# A minibinder against a YgiT-type zinc finger

The target was a YgiT-type zinc finger from Gammaproteobacteria.

Target sequence: MDKVCNFCGNKNFRMKKVQYIYKHNGKYLIVDNVPCEECEYCGEQYFEAQSLKKIEADFNKIYFSGKEPKKKIQIPVEEFMDIESV

Starting binder sequence: ESFEELYKKPNITPRQIVEAAEEMARSEKERELIENIAKNAVYYAQKLGIKDEDEIYELALDLADANGMRISKRKNEAIQKLAKAISKLMNQ

Computed backbone of the complex, before any changes:
Amino acid sequence: MDKVCNFCGNKNFRMKKVQYIYKHNGKYLIVDNVPCEECEYCGEQYFEAQSLKKIEADFNKIYFSGKEPKKKIQIPVEEFMDIESV
Amino acid sequence: ESFEELYKKPNITPRQIVEAAEEMARSEKERELIENIAKNAVYYAQKLGIKDEDEIYELALDLADANGMRISKRKNEAIQKLAKAISKLMNQ
């Protein structure tokens, strides 16, 4: 067992598939079911370089090469100083 | 200086890039890994004449993998910022 959590040093991981919100240059791509290894002690999640390269390539195709994403969503945005006190 | 501050400057140096990367570390072990990856990414980008941000990003991912740095969401964002700064350096 050569793998250790870079955050806490624990050696035990579970395999999961998670949503990855990829952000680059103010643009976003949500990718569902991305494989990761999650530290069983602290919950830090780790991704393979190949998975991240696939996400990057897909991001570039969608934003710069005309690929249509599976779906689009709208996310509301607030300015903190405009939020009223209770 | 943070990466966001470096992006605003007319010119930046390899040392500034490495220092900005190190500022993102949350432990000494992580700092040592980030320093090594940042130094190597700058070195190979300069040696091979790589100027494209996406190519530099993939180089940095490969260097992280080769150096045993596990890549969290936070570290991937740091690698993206590193690649942007190195690309800026290579295009000065």

All structures and binding effects described here were predicted by computation, and none was measured.

## Helix 5 and the loop before it

The first round put leucine in place of Gln80, in the binder's helix 5. The glutamine lay against the target's Tyr22 and His24 and hydrogen-bonded to both, and to the backbone of Lys23. The replacement made predicted binding no different, so the starting sequence remained the working design. Leucine kept the packing without the hydrogen bonds, while the binder's Lys84 gained a bond to the target's Asn25, which may have compensated.

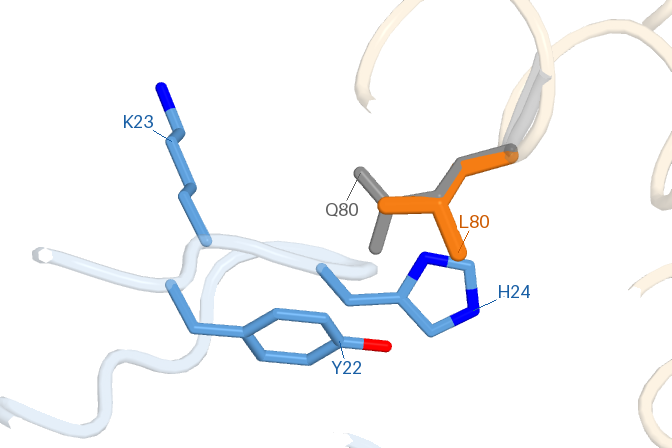
Leucine in place of Gln80 beside the target's Tyr22, Lys23 and His24, with the old side chain gray, the new one orange and target residues blue. Only one of the repeated predictions is pictured each time, with dashes for its possible hydrogen bonds; the text goes by what most predictions agree on, which may be fewer bonds.

Next came threonine in place of Arg70, a loop residue that covered the target's Asn6, Phe13 and Tyr46 and formed a salt bridge with Glu37. Predicted binding was greatly diminished, and the variant was dropped. It could not be placed on the target with confidence. A short, branched, polar side chain was probably unable to cover this partly aromatic patch.

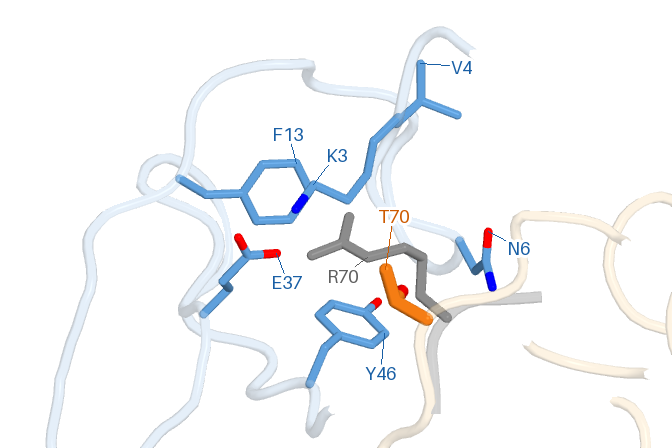
Threonine in place of Arg70, with the target's Asn6, Phe13, Glu37 and Tyr46.

Glutamine was then tried in place of Lys75, a helix 5 residue that only grazed the target's Asn6 and Tyr46. The predicted comparison with the working design was a tie, and lysine stayed. Glutamine touched the same residues just as lightly, suggesting that the position contributed little. Contacts shifted elsewhere, including a new salt bridge from the binder's Arg26 to the target's Glu44, without net benefit.

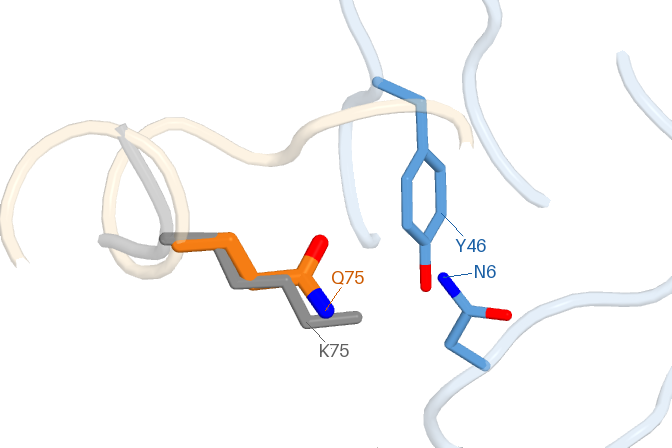
Glutamine in place of Lys75, with the target's Asn6 and Tyr46.

## Both sides of the loop

In helix 4, glutamate was put in place of Asp65, whose negative charge sat close to that of the target's Glu48. The replacement was predicted to favor complex formation, and it entered the working design. Glu65 packed against the target's Ala49 and hydrogen-bonded to its backbone. The extra methylene probably let the carboxylate leave a repulsive neighbor and reach a hydrogen-bond donor, outweighing some packing lost by the binder's Ile71 and Gln80.

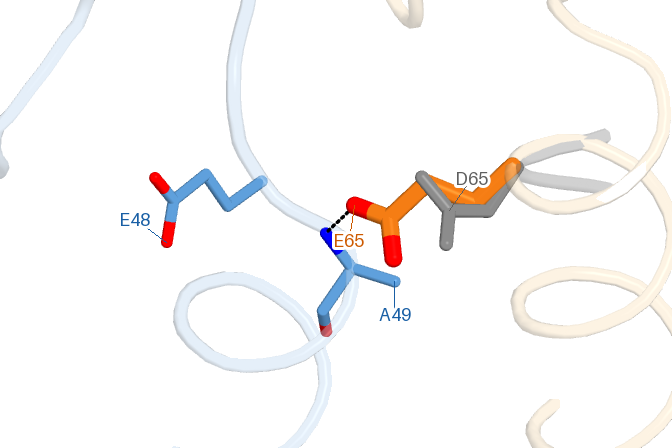
Glutamate in place of Asp65, with the target's Glu48 and Ala49.

Another round put leucine in place of Lys75, which now brushed only the target's Asn6. Predicted affinity was preserved, and the working design was left alone. Leucine found no lasting partner, and gains and losses elsewhere apparently balanced. With charged, polar and nonpolar residues faring alike, position 75 seemed peripheral.

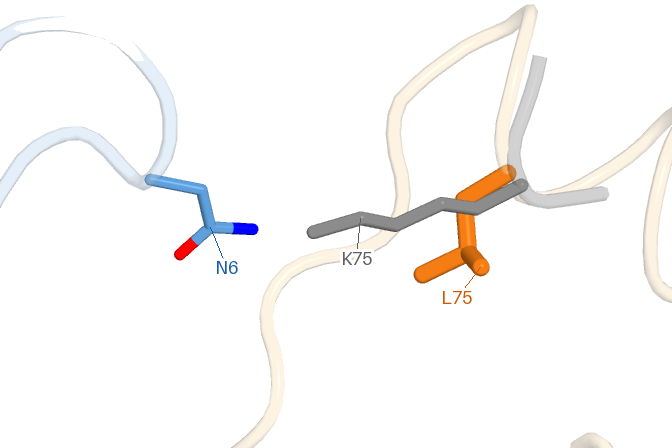
Leucine in place of Lys75, with the target's Asn6.

Glutamine was tried in place of Asn76, in helix 5, which hydrogen-bonded to the target's Tyr20 and rested on Leu52. This made predicted binding stronger and was carried forward alongside Glu65. Gln76 kept those contacts and also reached the target's Tyr22, while the binder's Lys73 gained a hydrogen bond to the backbone of the target's Ile21. The longer side chain likely filled the space more completely while still offering an amide to Tyr20.

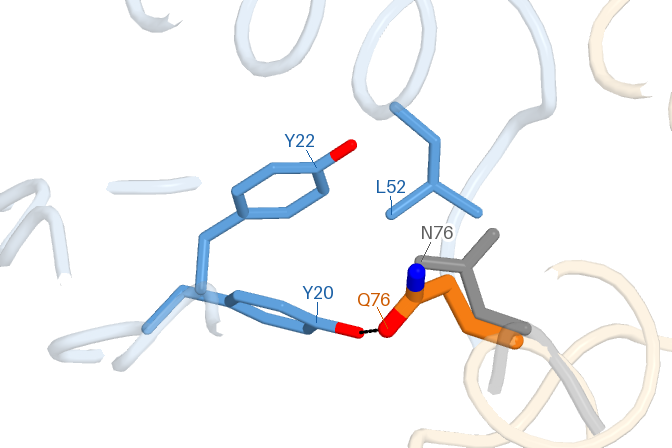
Glutamine in place of Asn76, with the target's Tyr20, Tyr22 and Leu52.

Histidine in place of Arg70 was examined next. The arginine still covered the target's Asn6, Phe13 and Tyr46 and paired with Glu37, though it also lay near the positive Lys3. Modelled binding was sharply diminished, and the replacement was discarded. The binder took up a different pose, in which histidine made no persistent contact. A rigid, polar ring may have fitted the patch poorly compared with arginine's pliable hydrocarbon stem.

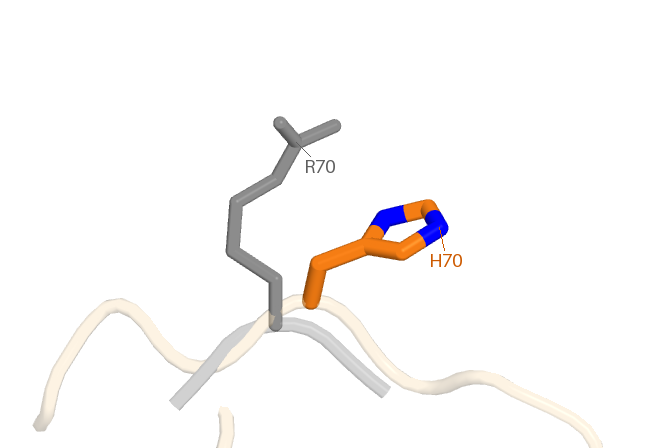
Histidine in place of Arg70, with the old binder laid onto the new pose and no target residue near enough to draw.

The following round put tyrosine in place of Glu65, which packed on the target's Ala49 and bonded to its backbone. The predicted advantage went to the working design by a wide margin. Tyrosine lost its hold on Ala49 and merely skimmed Glu48. This suggested that glutamate had helped by positioning its carboxylate, which a larger ring could not imitate.

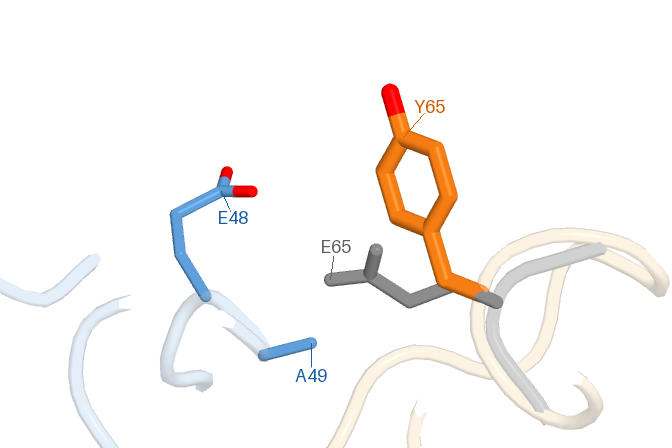
Tyrosine in place of Glu65, with the target's Glu48 and Ala49.

Isoleucine was then put in place of Lys73, in helix 5, which lay on the target's Tyr20 and hydrogen-bonded to the backbone of Ile21. The replacement was predicted to disfavor complex formation and was not kept. Isoleucine packed against the target's Tyr20 and Phe47, but the backbone bond was gone. Added nonpolar contact apparently did not repay the loss of a polar link to the strand.

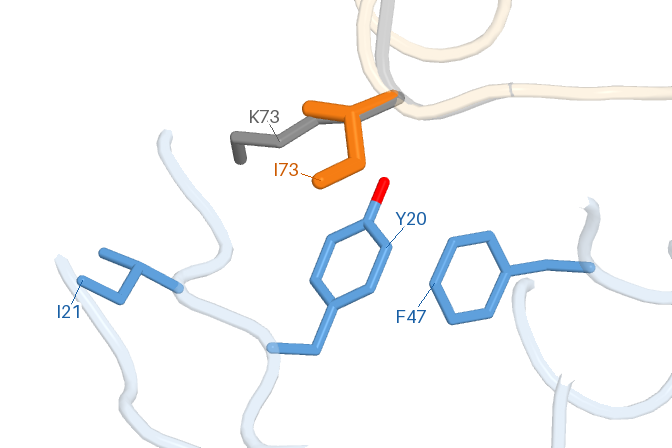
Isoleucine in place of Lys73, with the target's Tyr20, Ile21 and Phe47.

## Facing the target's helix and strands

Tryptophan was tried in place of Leu61, which projected from helix 4 onto Leu52 in the target's helix. Predicted affinity fell steeply, and leucine stayed. No reliable arrangement of the complex emerged. The leucines had probably formed a snug hydrophobic contact with no room for an indole ring.

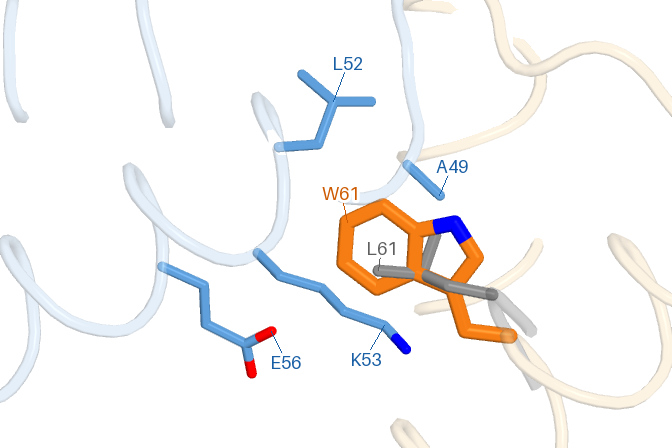
Tryptophan in place of Leu61, with the target's Ala49, Leu52, Lys53 and Glu56.

One turn earlier in helix 4, tyrosine was put in place of Glu58, which packed against the target's Lys53 and Glu56 despite sharing the latter's charge. This made predicted binding weaker and was set aside. Tyrosine kept the packing, removed the like-charge pairing and hydrogen-bonded to Glu56, while the binder's Arg70 gained contacts with the target's Lys3 and Asn6. These seemingly helpful changes did not explain the result.

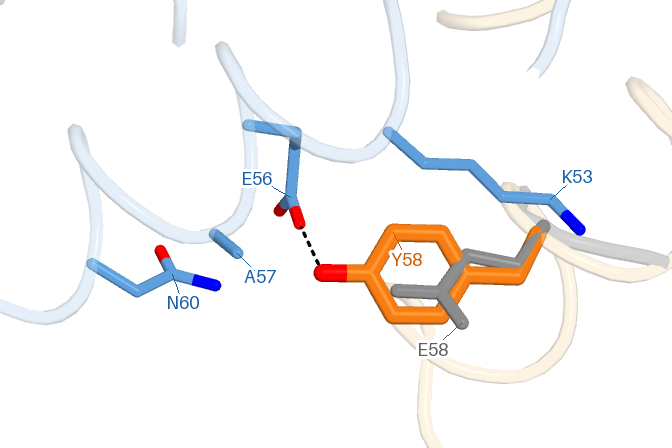
Tyrosine in place of Glu58, with the target's Lys53, Glu56, Ala57 and Asn60.

Proline was examined in place of Lys73, the partner of the target's Tyr20 and the Ile21 backbone. Computed binding was severely diminished, so lysine was retained. The binder shifted to another pose, and proline had no stable contact with the target. Like isoleucine, it lacked a side-chain hydrogen-bond donor, and its ring may also have distorted the junction between the loop and helix 5.

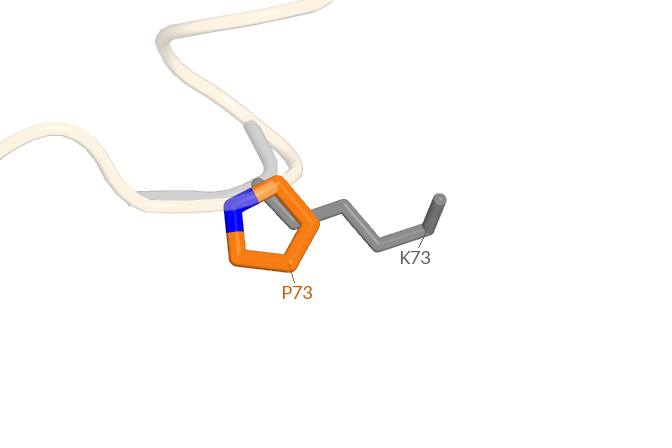
Proline in place of Lys73, with the old binder laid onto the new pose and no target residue within drawing range.

The next round put isoleucine in place of Gln76, which bonded to the target's Tyr20 and packed on Tyr22 and Leu52. The working design held a large predicted advantage and was kept. Isoleucine touched Tyr20 and Leu52 but lost the hydrogen bond and the reach to Tyr22, and the binder's Lys73 let go of the target's Ile21. Since asparagine and glutamine had both bonded to Tyr20, the site appeared to need a polar tip despite its hydrophobic surroundings.

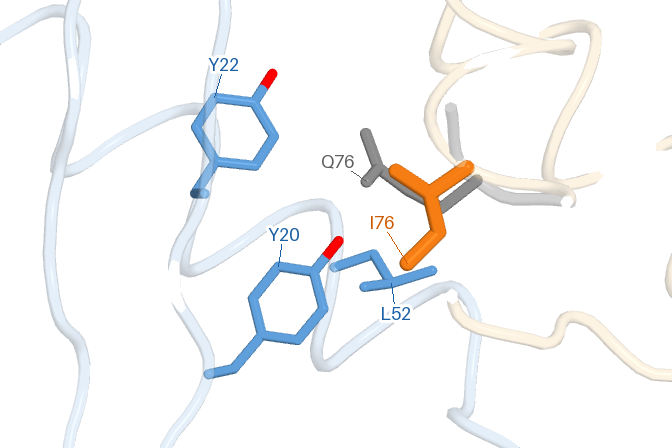
Isoleucine in place of Gln76, with the target's Tyr20, Tyr22 and Leu52.

Phenylalanine was then tried in place of Gln80, which at this stage hydrogen-bonded to the target's Tyr22 and the Lys23 backbone. It was predicted to disfavor complex formation strongly and was rejected. The ring lay against the target's Tyr22 and His24, while the binder's Gln76 lost contact with Tyr22. Leucine had earlier given up the hydrogen bonds without penalty, so the ring's bulk was the likelier cause, although that earlier variant still had Asn76.

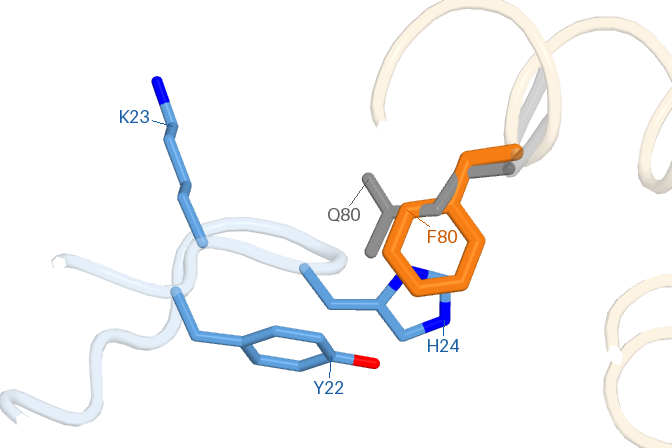
Phenylalanine in place of Gln80, with the target's Tyr22, Lys23 and His24.

In helix 4, lysine was put in place of Glu53, which by now was only in glancing contact with the target's His24. Predicted affinity slipped, and glutamate stayed. Lysine both packed against His24 and hydrogen-bonded to it, so the direct contacts did not account for the decline. The charge reversal may have been unfavorable in other ways.

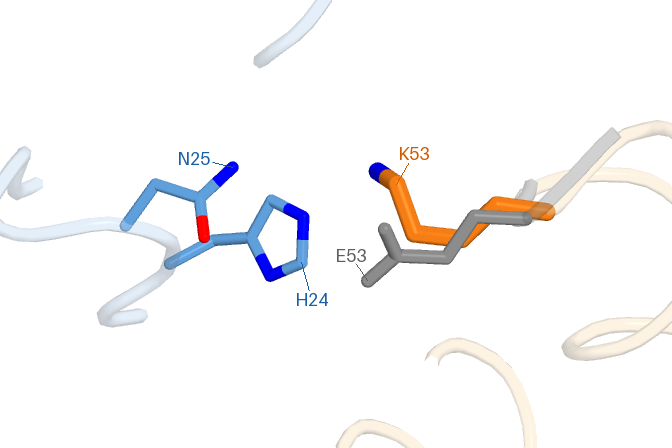
Lysine in place of the binder's Glu53, with the target's His24 and Asn25.

Alanine was tried in place of Leu61, the residue resting on the target's Leu52. It made predicted binding much weaker and was not adopted. The modelled complex had no dependable pose, probably because a methyl group left the hydrophobic contact unfilled. Together with the tryptophan round, this pointed to a narrow tolerance for size.

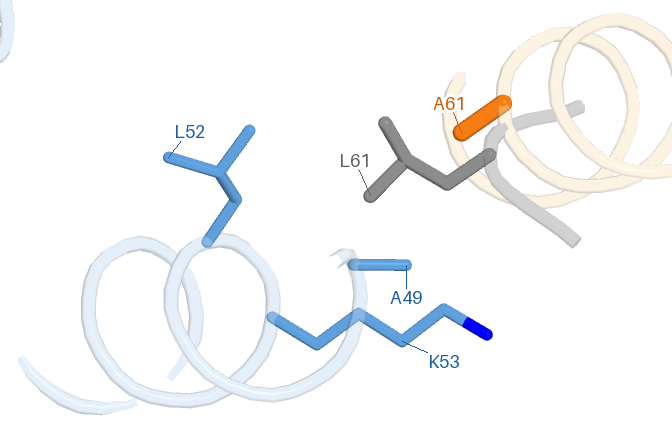
Alanine in place of Leu61, with the target's Ala49, Leu52 and Lys53.

The neighboring position was examined with leucine in place of Asp62, which formed a salt bridge with the target's Lys53. Predicted binding was heavily diminished, and aspartate was retained. Again the binder's placement was uncertain. Leucine could offer the lysine no countercharge, and the salt bridge had likely helped to hold helix 4 in register.

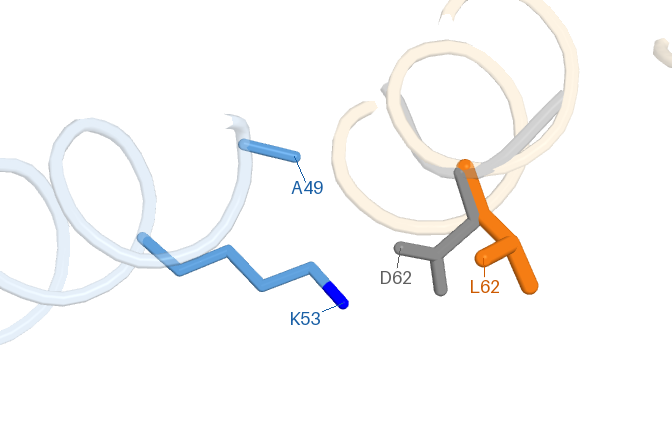
Leucine in place of Asp62, with the variant laid onto the earlier design's pose beside the target's Ala49 and Lys53.

## The loop and helix 3

Leucine was put in place of Arg70, which covered the target's Asn6, Phe13 and Tyr46, bridged to Glu37 and sat near the like-charged Lys3. The predicted advantage went to the variant, which became the working design. Leu70 covered the same patch, added packing on Lys3 and gained a backbone hydrogen bond with Asn6. Both the salt bridge and the repulsion were gone. The bridge was thus dispensable, and threonine and histidine had more likely suffered from lacking a suitably shaped aliphatic surface.

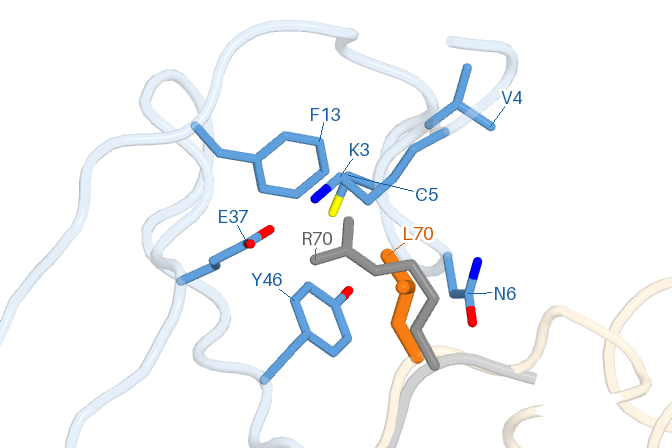
Leucine in place of Arg70, with the target's Lys3, Asn6, Phe13, Glu37 and Tyr46.

Leucine was also tried in place of Ala41, a helix 3 residue with no sustained target contact. The replacement was predicted to disfavor complex formation strongly, and alanine stayed. Leu41 did not engage the target either, but the binder's Leu70 lost its packing and backbone bond with the target's Asn6, while Lys84 gained a bond to the target's Asn25. The extra bulk may have disturbed the binder's own packing and so displaced the loop.

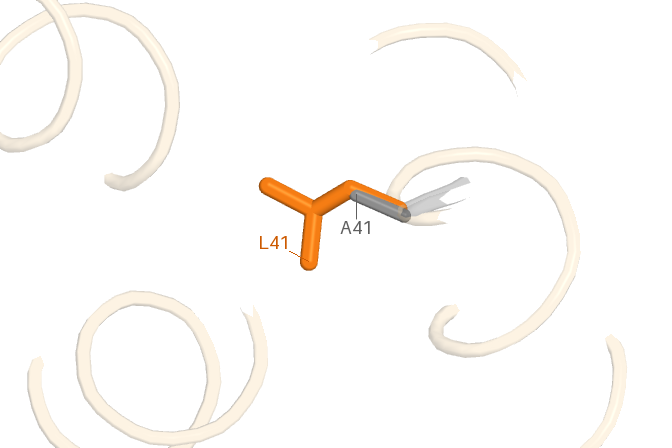
Leucine in place of Ala41, with no target residue close enough to be shown.

## What the target wants from a binder

The best design carried glutamate in place of Asp65, glutamine in place of Asn76 and leucine in place of Arg70. It was predicted to bind far better than the starting design, with a confidently modelled interface.

Final binder sequence: ESFEELYKKPNITPRQIVEAAEEMARSEKERELIENIAKNAVYYAQKLGIKDEDEIYELALDLAEANGMLISKRKQEAIQKLAKAISKLMNQ

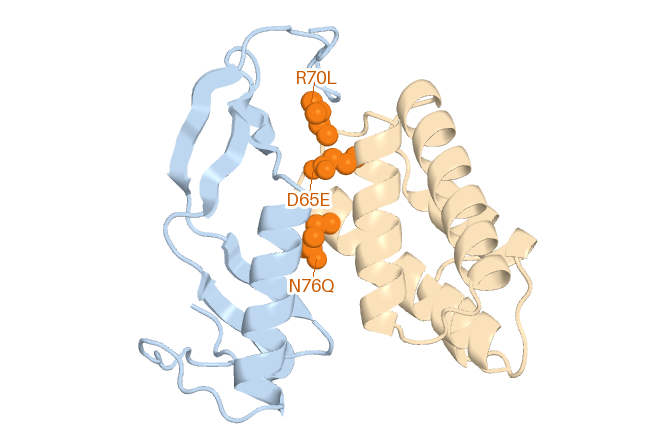
The final complex, with the target pale blue, the binder pale orange and the side chains that differ from the start as orange spheres.

Along the target's helix, the predictions favored a medium-sized hydrophobic residue at binder position 61 against Leu52, an acid at 62 against Lys53, and a glutamate at 65 able to reach the Ala49 backbone. In the loop, they favored leucine at 70 over the target's Lys3, Asn6, Phe13 and Tyr46. Beside it, the binder's Ile71 paired backbone to backbone with the target's Phe47, although that position was never varied.

Along the target's strand from Tyr20 to His24, the predictions favored long, flexible side chains with polar tips: lysine at binder position 73 and glutamine at 76. Position 80 accepted glutamine or, in the starting design, leucine, and position 75 tolerated both replacements tried.

The predictions argued against aromatic rings at binder positions 58, 61, 65 and 80, against alanine at 61, and against threonine or histidine at 70. They also disfavored nonpolar replacements at 62, 73 and 76, a charge reversal at 53, and added bulk at 41, even though that residue lay off the interface.